# Mutations in a nanobody directed at CutA

The target is the bacterial cation tolerance protein CutA.

Target sequence: MSPTPYLLVLTTAPGMESGQAIARGLVEQRLAACVSVLPDARSFYWWEGKLNAENECVLLIKTRADLFEPLEQGLKALHPYSVPELIALPVERGSADYLAWLDKETRG

Starting nanobody, numbered sequentially rather than by an antibody scheme: EVQLVESGGGLVQPGRSLTLSCAASGFISSFYSVGWYRQAPGKQRELVAAIHDDLTLYADSVKGRFTISRDNAKNSIYLQMNSLRPEDTALYYCAAIDKGTDEKYWGQGTQVTVSS

Folding the sequences together gives this model.
């Protein structure tokens, strides 16, 4: 399955204030070791029969693979969208020191 | 079925205060996560404040002015809004996750309008 026991998880938020609040909450709860909030995304998608275009930010969430379900629950609790984007990519490789830090900071 | 009902919205002048309330009806065990969100015309719904477990979060634009609180005995959620600004004008929604069902419930919203 995953080459390492770590994930990069992607979600979006409607703006930097929501994104930063979510990022802070995830890190404070040790659901993620690091969350990067990238501003100025322009998201295009179909919703209820209309093509939408929205300004969003992207959250890059670094965490352990075994935390995916608790992370999903934390995002559900904090996220302003009814159906927030939540997809995960396995971390194939990372520097040993960084992955050790990631593991340590998600264990409380 | 669980329903959340917001109240306390209205028209107020800048600088004034409002308290929003959110009451749950129906059968629930308890909420483990609660929040207030807002949606201004033409924008997506955004986070205002949330309590998740022991964590309390605020959007930067409301920090120091708004306070979220909860009363577990009444399954009620509050938002104290002080020093209101025109930019706070929005439809305010409460949301909560019931521990028993693990489902997130949303209210229908209460309008807050801040203008001279």
């Amino acid at each position: 399955m995953s080459p390492t026991p770590y994930l990069l998880v992607l979600t979006t938020a409607p703006g930097m204030e929501s994104g930063q609040a979510i990022a802070r909450g995830l890190v404070e709860q040790r659901l993620a070791a690091c969350v990067s909030v990238l501003p100025d995304a322009r998201s295009f998608y179909w919703w209820e029969g209309k093509l939408n275009a929205e300004n969003e930010c992207v959250l890059l969430i670094k965490t352990r693979a075994d935390l995916f379900e608790p992370l999903e629950q934390g995002l559900k609790a904090l996220h302003p969208y009814s159906v927030p984007e939540l997809i995960a990519l396995p971390v194939e490789r990372g520097s040993a020191d960084y992955l050790a830090w990631l593991d340590k900071e998600t264990r409380g | 079925e669980v329903q959340l009902v917001e109240s306390g919205g209205g028209l107020v002048q800048p600088g004034r205060s409002l308290t929003l309330s959110c009451a749950a009806s129906g059968f629930i065990s308890s909420f483990y996560s609660v929040g207030w969100y807002r949606q201004a015309p033409g924008k997506q719904r955004e986070l205002v404040a949330a309590i998740h477990d022991d964590l309390t979060l605020y959007a930067d634009s409301v920090k120091g002015r708004f306070t979220i609180s909860r009363d577990n005995a009444k399954n009620s959620i509050y938002l104290q809004m002080n020093s209101l600004r025109p930019e706070d004008t929005a439809l305010y929604y409460c949301a909560a996750i019931d521990k028993g069902t693990d489902e997130k419930y949303w209210g229908q919203g209460t309008q807050v309008t801040v203008s001279s």

All structures and binding effects described here are computed, and none has been measured.

## L57I and K99R

The first candidate changes the nanobody's L57, which lies against target G25 and L78, to isoleucine, and K99, which has no lasting target contact, to arginine. The predicted effect is negative. I57 keeps both neighbours and adds target A21, while binder E46 loses touch with target P14. These shifts do not clearly explain the decline.

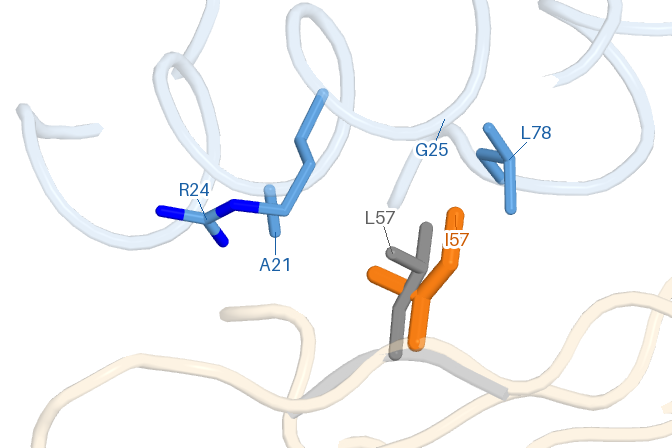
L57I, with the old side chain in gray, the new one in orange, and target A21, R24, G25 and L78 in blue. These views use one predicted model apiece and draw its polar contacts as dashes; a bond that most other predictions lack is treated as absent in the text.

## H52G and T101S

H52, in the binder's CDR2 loop, rests on target A77, whereas T101 in CDR3 has no regular partner. With glycine and serine in their places, the candidate is far less likely to bind, by the model. No reliable complex emerges, perhaps because glycine removes packing and loosens the loop.

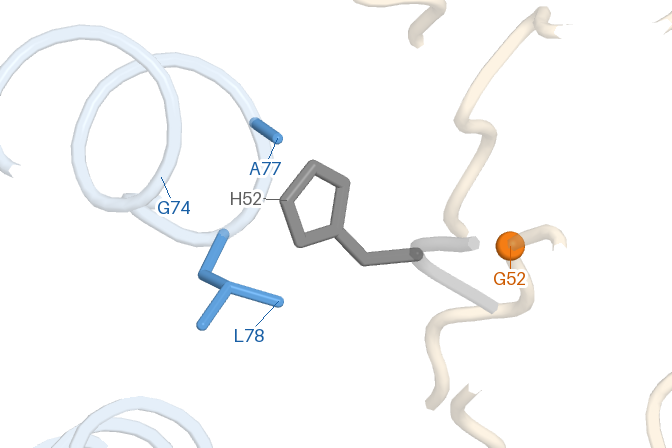
H52G overlaid on the parent's pose, near target G74, A77 and L78.

## D54L and I97L

Leucine replaces both D54, which makes no consistent contact, and I97, which sits against target K76 and A77. The candidate underperforms badly in silico and has no dependable placement. Moving the side-chain branch at position 97 may spoil the fit against the target helix, although D54L could equally be responsible.

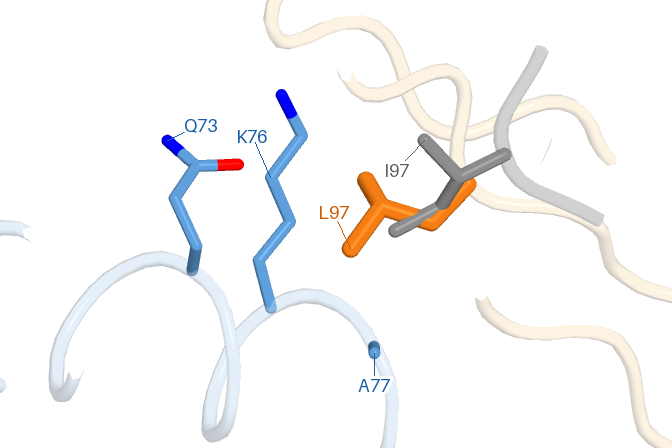
I97L superimposed on the parent's pose, beside target Q73, K76 and A77.

## K99S and T101S

Neither K99 nor T101 steadily engages CutA, and both become serine here. The predicted effect is strongly negative, leaving the binding mode uncertain. Direct contacts cannot account for this; an altered CDR3 conformation is one possibility.

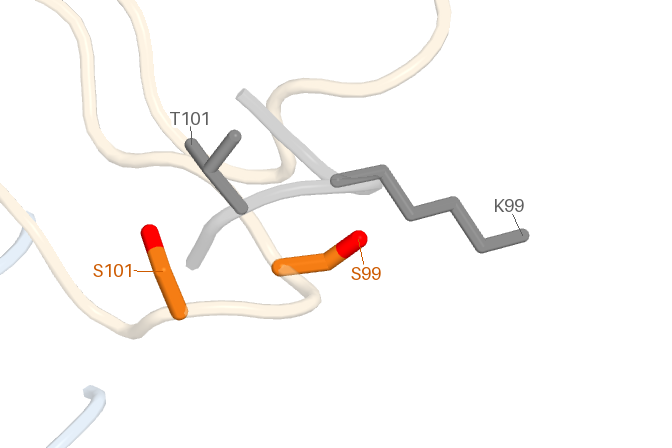
K99S and T101S laid onto the parent's pose, with no target residue close enough to draw.

## L55T and D102N

Threonine replaces L55, which lies across target G25, E28 and Q29, and asparagine replaces D102, whose backbone hydrogen-bonds to target K76. The result is a much poorer predicted binder with no trustworthy complex. Since asparagine retains the backbone groups, the shorter, more polar threonine is the likelier cause.

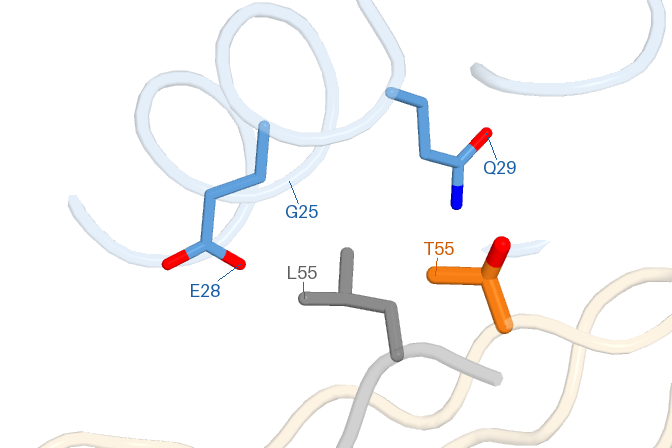
L55T beside target G25, E28 and Q29.

## H52E and E103Q

This candidate puts glutamate in place of H52, next to target A77, and glutamine in place of E103, which only grazes target K76. By the model, it is much less likely to bind. Its position on CutA is unresolved, possibly because a carboxylate is costly to bury beside the nonpolar target A77 and L78.

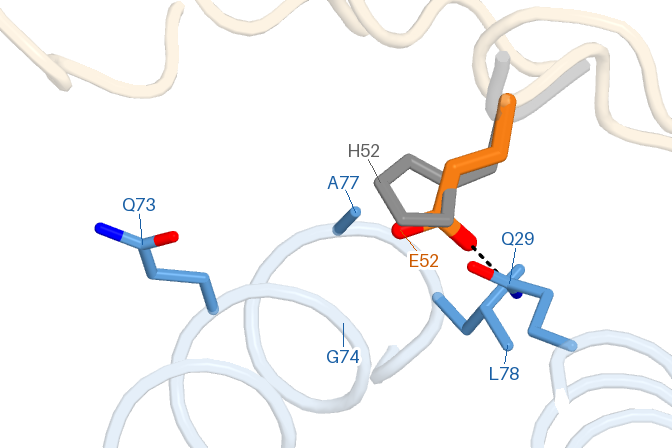
H52E among target Q29, Q73, G74, A77 and L78.

## L55I and K104E

L55, against target G25, E28 and Q29, becomes isoleucine. K104, which hydrogen-bonds to the backbone of target K76, A77 and H79, becomes glutamate. Together they have a large negative predicted effect, and no convincing pose remains. Lysine suits the exposed carbonyl oxygens at a helix end, which glutamate would probably repel; isoleucine may also fit less well.

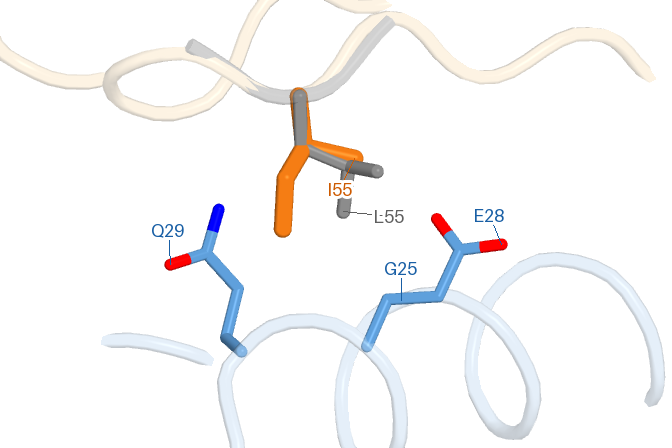
L55I overlaid on the parent's pose, facing target G25, E28 and Q29.

## D53Y and Y58H

D53, which brushes target Q29, becomes tyrosine, and Y58, in marginal contact with target A21 and R24, becomes histidine. This candidate underperforms in silico. Y53 hydrogen-bonds to and leans on target Q73, which binder Y32 and H52 now also touch, while H58 only skims target R24. Binder L57 gains target A21, but Q44 loses its packing with target Y81, and E46 with target P14. The loop gains may come at the framework's expense.

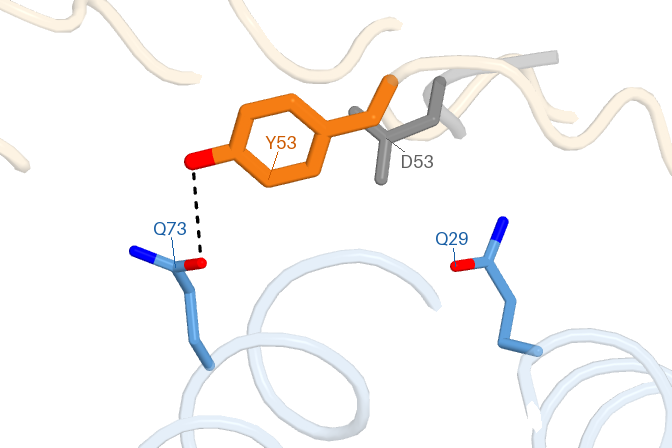
D53Y near target Q29 and Q73.

## I97L and K104T

Leucine replaces I97, which touches target K76 and A77, and threonine replaces K104, which bonds to the adjacent target backbone. A far poorer predicted binder results, without a settled orientation. Threonine is uncharged and probably too short for lysine's hydrogen bonds, though I97L may contribute.

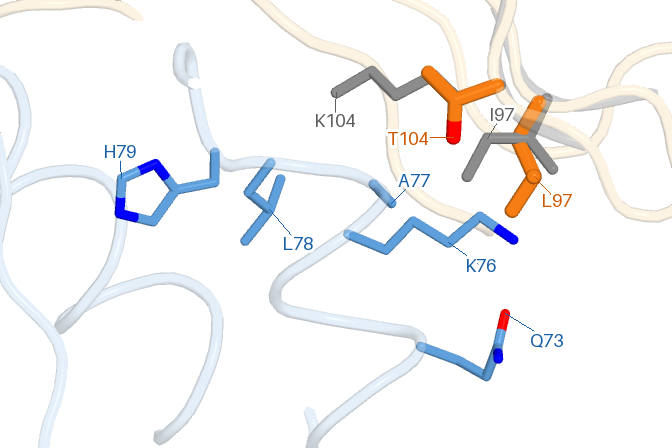
K104T and I97L placed on the parent's pose, with target Q73, K76, A77, L78 and H79.

## L55E and A59G

Glutamate takes over from L55, beside target G25, E28 and Q29, and glycine from A59, which scarcely reaches target E17. The predicted effect is sharply negative, and the model cannot place the nanobody reliably. Repulsion from target E28 and a more flexible backbone are both plausible causes.

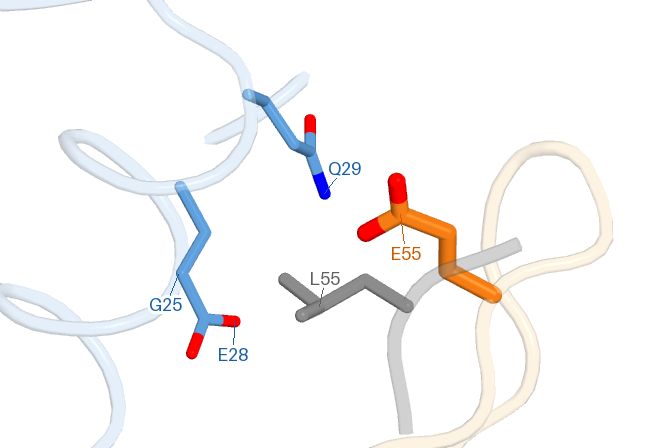
L55E next to target G25, E28 and Q29.

## H52P and L57I

The parent sequence is still the starting one. Its H52, on target A77, becomes proline, and its L57, on target G25 and L78, becomes isoleucine. The candidate outperforms it in silico by a wide margin, and both mutations are carried forward.

P52 settles against target Q29 and L78, while I57 covers target A21, G25 and L78. Binder L55 releases target G25, and K104 loses its bond to target A77. The new residues appear to form a compact nonpolar patch spanning the target helices, and proline may also stiffen CDR2. Because L57I brings no benefit alongside K99R, proline or the pairing probably matters, but neither mutation is tested alone.

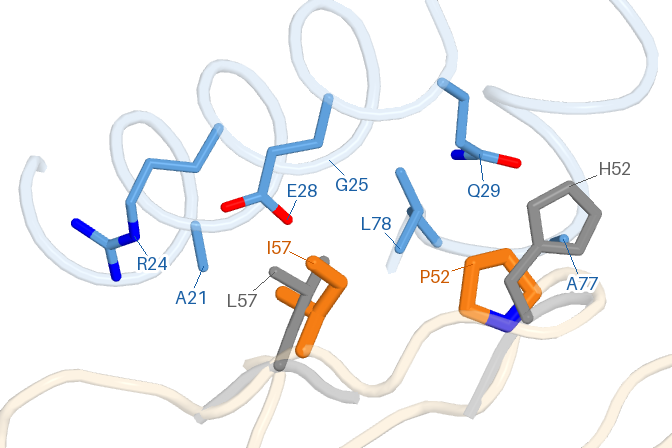
L57I and H52P with target A21, G25, Q29, A77 and L78.

## P52Y and K104D

Tyrosine replaces P52, which contacts target Q29 and L78, and aspartate replaces K104, now bonded to the backbone of target K76 and H79. Binding becomes far less likely, by the model, and no credible complex forms. Aspartate cannot donate lysine's hydrogen bonds, and tyrosine may crowd the site.

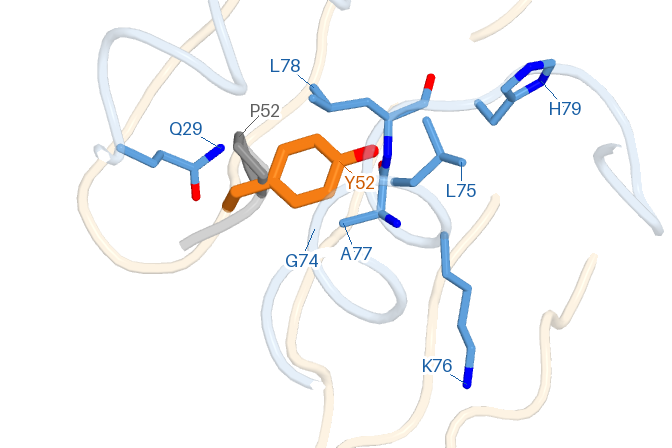
P52Y superimposed on the parent's pose, near target Q29, G74, A77 and L78.

## Y32R and T56I

In the parent sequence, Y32 of CDR1 hydrogen-bonds to target Q73, and T56 has no persistent contact. Changing them to arginine and isoleucine gives a better predicted binder, which becomes the parent sequence. Neither new residue steadily touches CutA, so the contacts leave the gain unexplained.

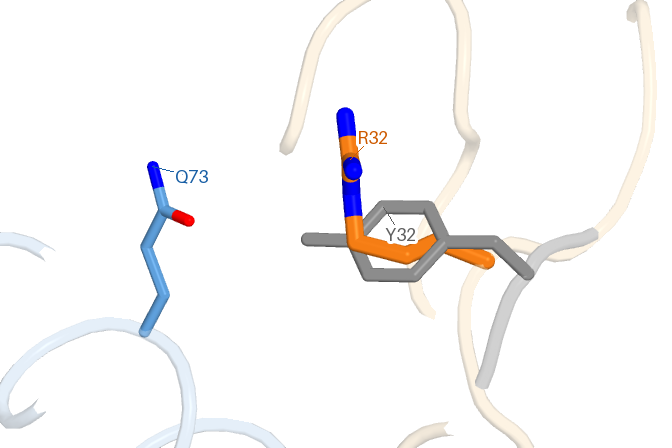
Y32R near target Q73.

## L55D and Y58F

L55, now resting on target E28 and Q29, becomes aspartate, while Y58, at the fringe of target A21, becomes phenylalanine. The candidate underperforms severely in silico, with no well-defined pose. Aspartate would sacrifice packing and bring negative charge towards target E28, probably a greater disturbance than removing the tyrosine hydroxyl.

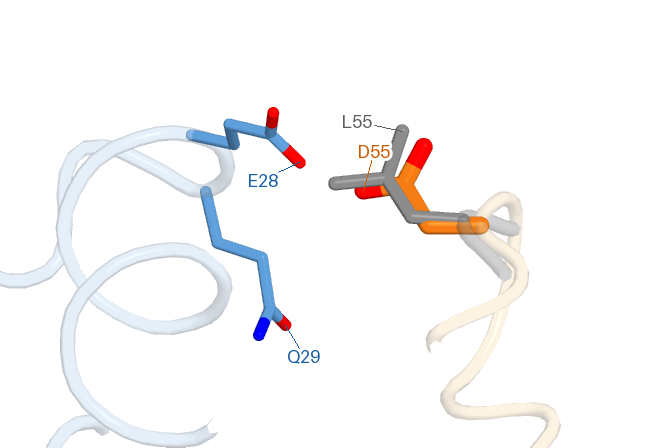
L55D laid onto the parent's pose, beside target E28 and Q29.

## S33E and A59G

Glutamate replaces S33, which lightly touches target A77, and glycine replaces A59, now seated against target E17. The predicted effect is heavily negative, and the interface cannot be assigned. Glutamate may be too large for its site, while glycine removes the methyl group at the other.

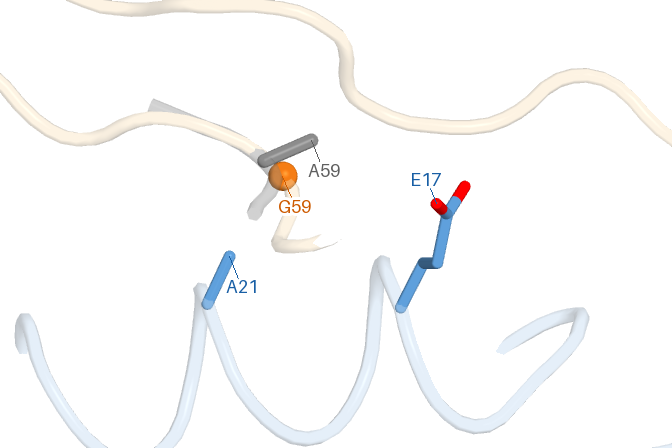
A59G with target E17 and A21.

## P52F and K99R

P52, against target Q29 and L78, becomes phenylalanine, and K99, still without a stable partner, becomes arginine. This is a poorer predicted binder than the parent sequence. F52 reaches target Q29, L31, G74 and A77 but gives up L78, while binder S33 gains target A77 and L55 regains target G25. Broader contact may not compensate for proline's rigidity or fit, though K99R could share the blame.

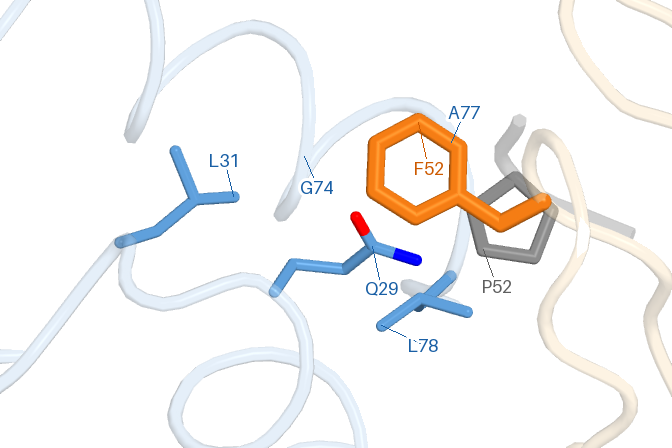
P52F among target Q29, L31, G74, A77 and L78.

## A59L and K104E

A59, on target E17, is enlarged to leucine, and K104, bonded to the backbone of target K76 and H79, is switched to glutamate. The model makes this candidate much less likely to bind and finds no secure pose. This agrees with a need for lysine at the helix end, although leucine may add crowding.

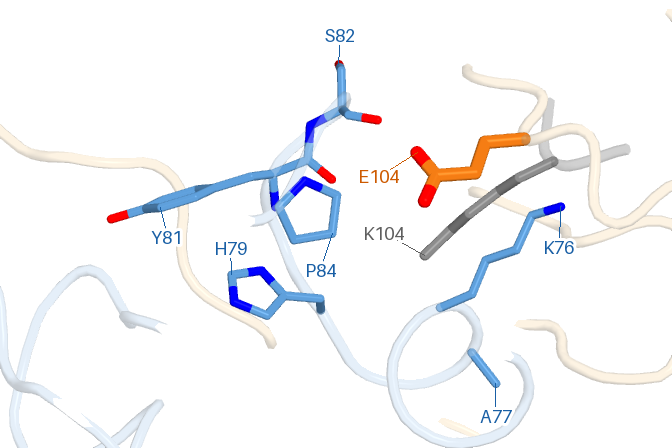
K104E overlaid on the parent's pose, near target K76, A77, H79 and S82.

## L55Q and A59K

Glutamine replaces L55, beside target E28 and Q29, and lysine replaces A59, beside target E17. In silico, the candidate greatly underperforms. Although lysine could in principle pair with target E17, no reliable complex appears. Added bulk at position 59 or lost nonpolar packing at 55 may outweigh that attraction.

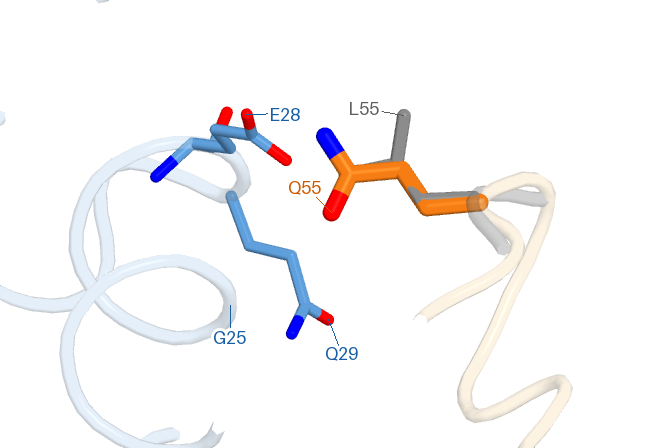
L55Q placed on the parent's pose, with target G25, E28 and Q29.

## S33T and L55I

S33, just within reach of target A77, becomes threonine, and L55, on target E28 and Q29, becomes isoleucine. The predicted effect is strongly negative, with the placement again uncertain. Both new side chains branch close to the backbone, suggesting that shape matters even when polarity is preserved.

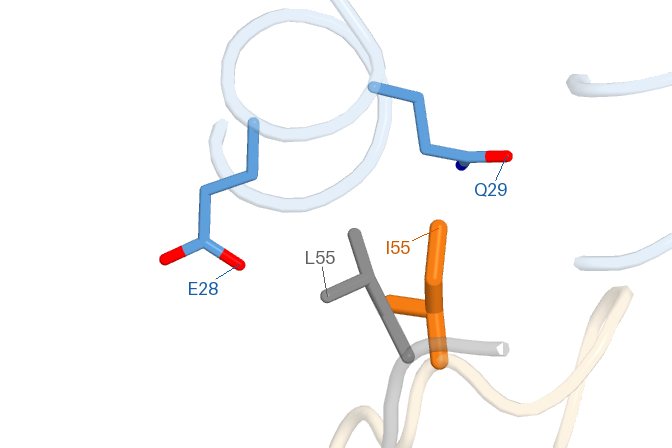
L55I superimposed on the parent's pose, facing target E28 and Q29.

## The design with Y32R, H52P, T56I and L57I

The best candidate overall carries these four mutations and is a far better predicted binder than the starting nanobody, with a confidently modelled interface.

Final sequence: EVQLVESGGGLVQPGRSLTLSCAASGFISSFRSVGWYRQAPGKQRELVAAIPDDLIIYADSVKGRFTISRDNAKNSIYLQMNSLRPEDTALYYCAAIDKGTDEKYWGQGTQVTVSS

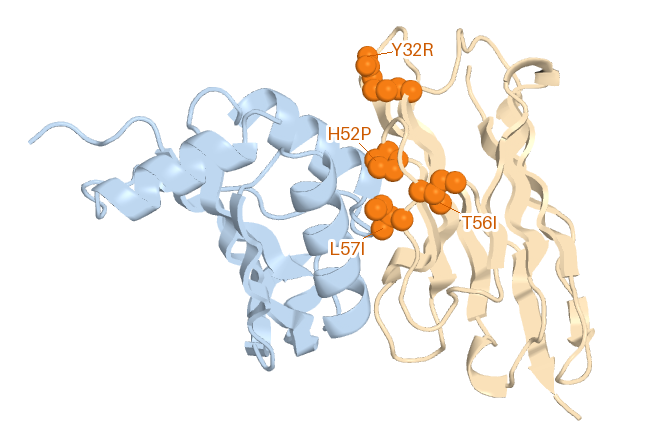
The final complex, with CutA in pale blue, the nanobody in pale orange and the mutated side chains as orange spheres.

The predictions favor a binder that keeps its framework contacts, although these are never varied. Binder Y37 hydrogen-bonds to the backbone of target A77 and L78 and, with W106, packs against target P80. Binder Q44 and R45 engage the target's P80–S82 loop, L47 bonds through its backbone to target S18, and D60 and S61 hold target E17, with D60 also forming a salt bridge to target R24.

In CDR2, they favor closely fitted nonpolar side chains: proline at 52 against target Q29 and L78, leucine at 55 against target E28 and Q29, isoleucine at 57 across target A21, G25 and L78, and a small alanine at 59 on target E17. In CDR3, they favor isoleucine at 97 on target K76 and A77, a backbone bond from 102 to target K76, and a long, positive lysine at 104 reaching the backbone of target K76 and H79.

They disfavor polar or differently branched residues at 55, acidic or short ones at 104, glycine or bulk at 59, and glycine, glutamate, phenylalanine or tyrosine at 52. Because every mutation comes paired with another, these preferences remain inferences. Additional contacts alone do not ensure a better predicted binder, and residues with no steady target contact can move the prediction in either direction.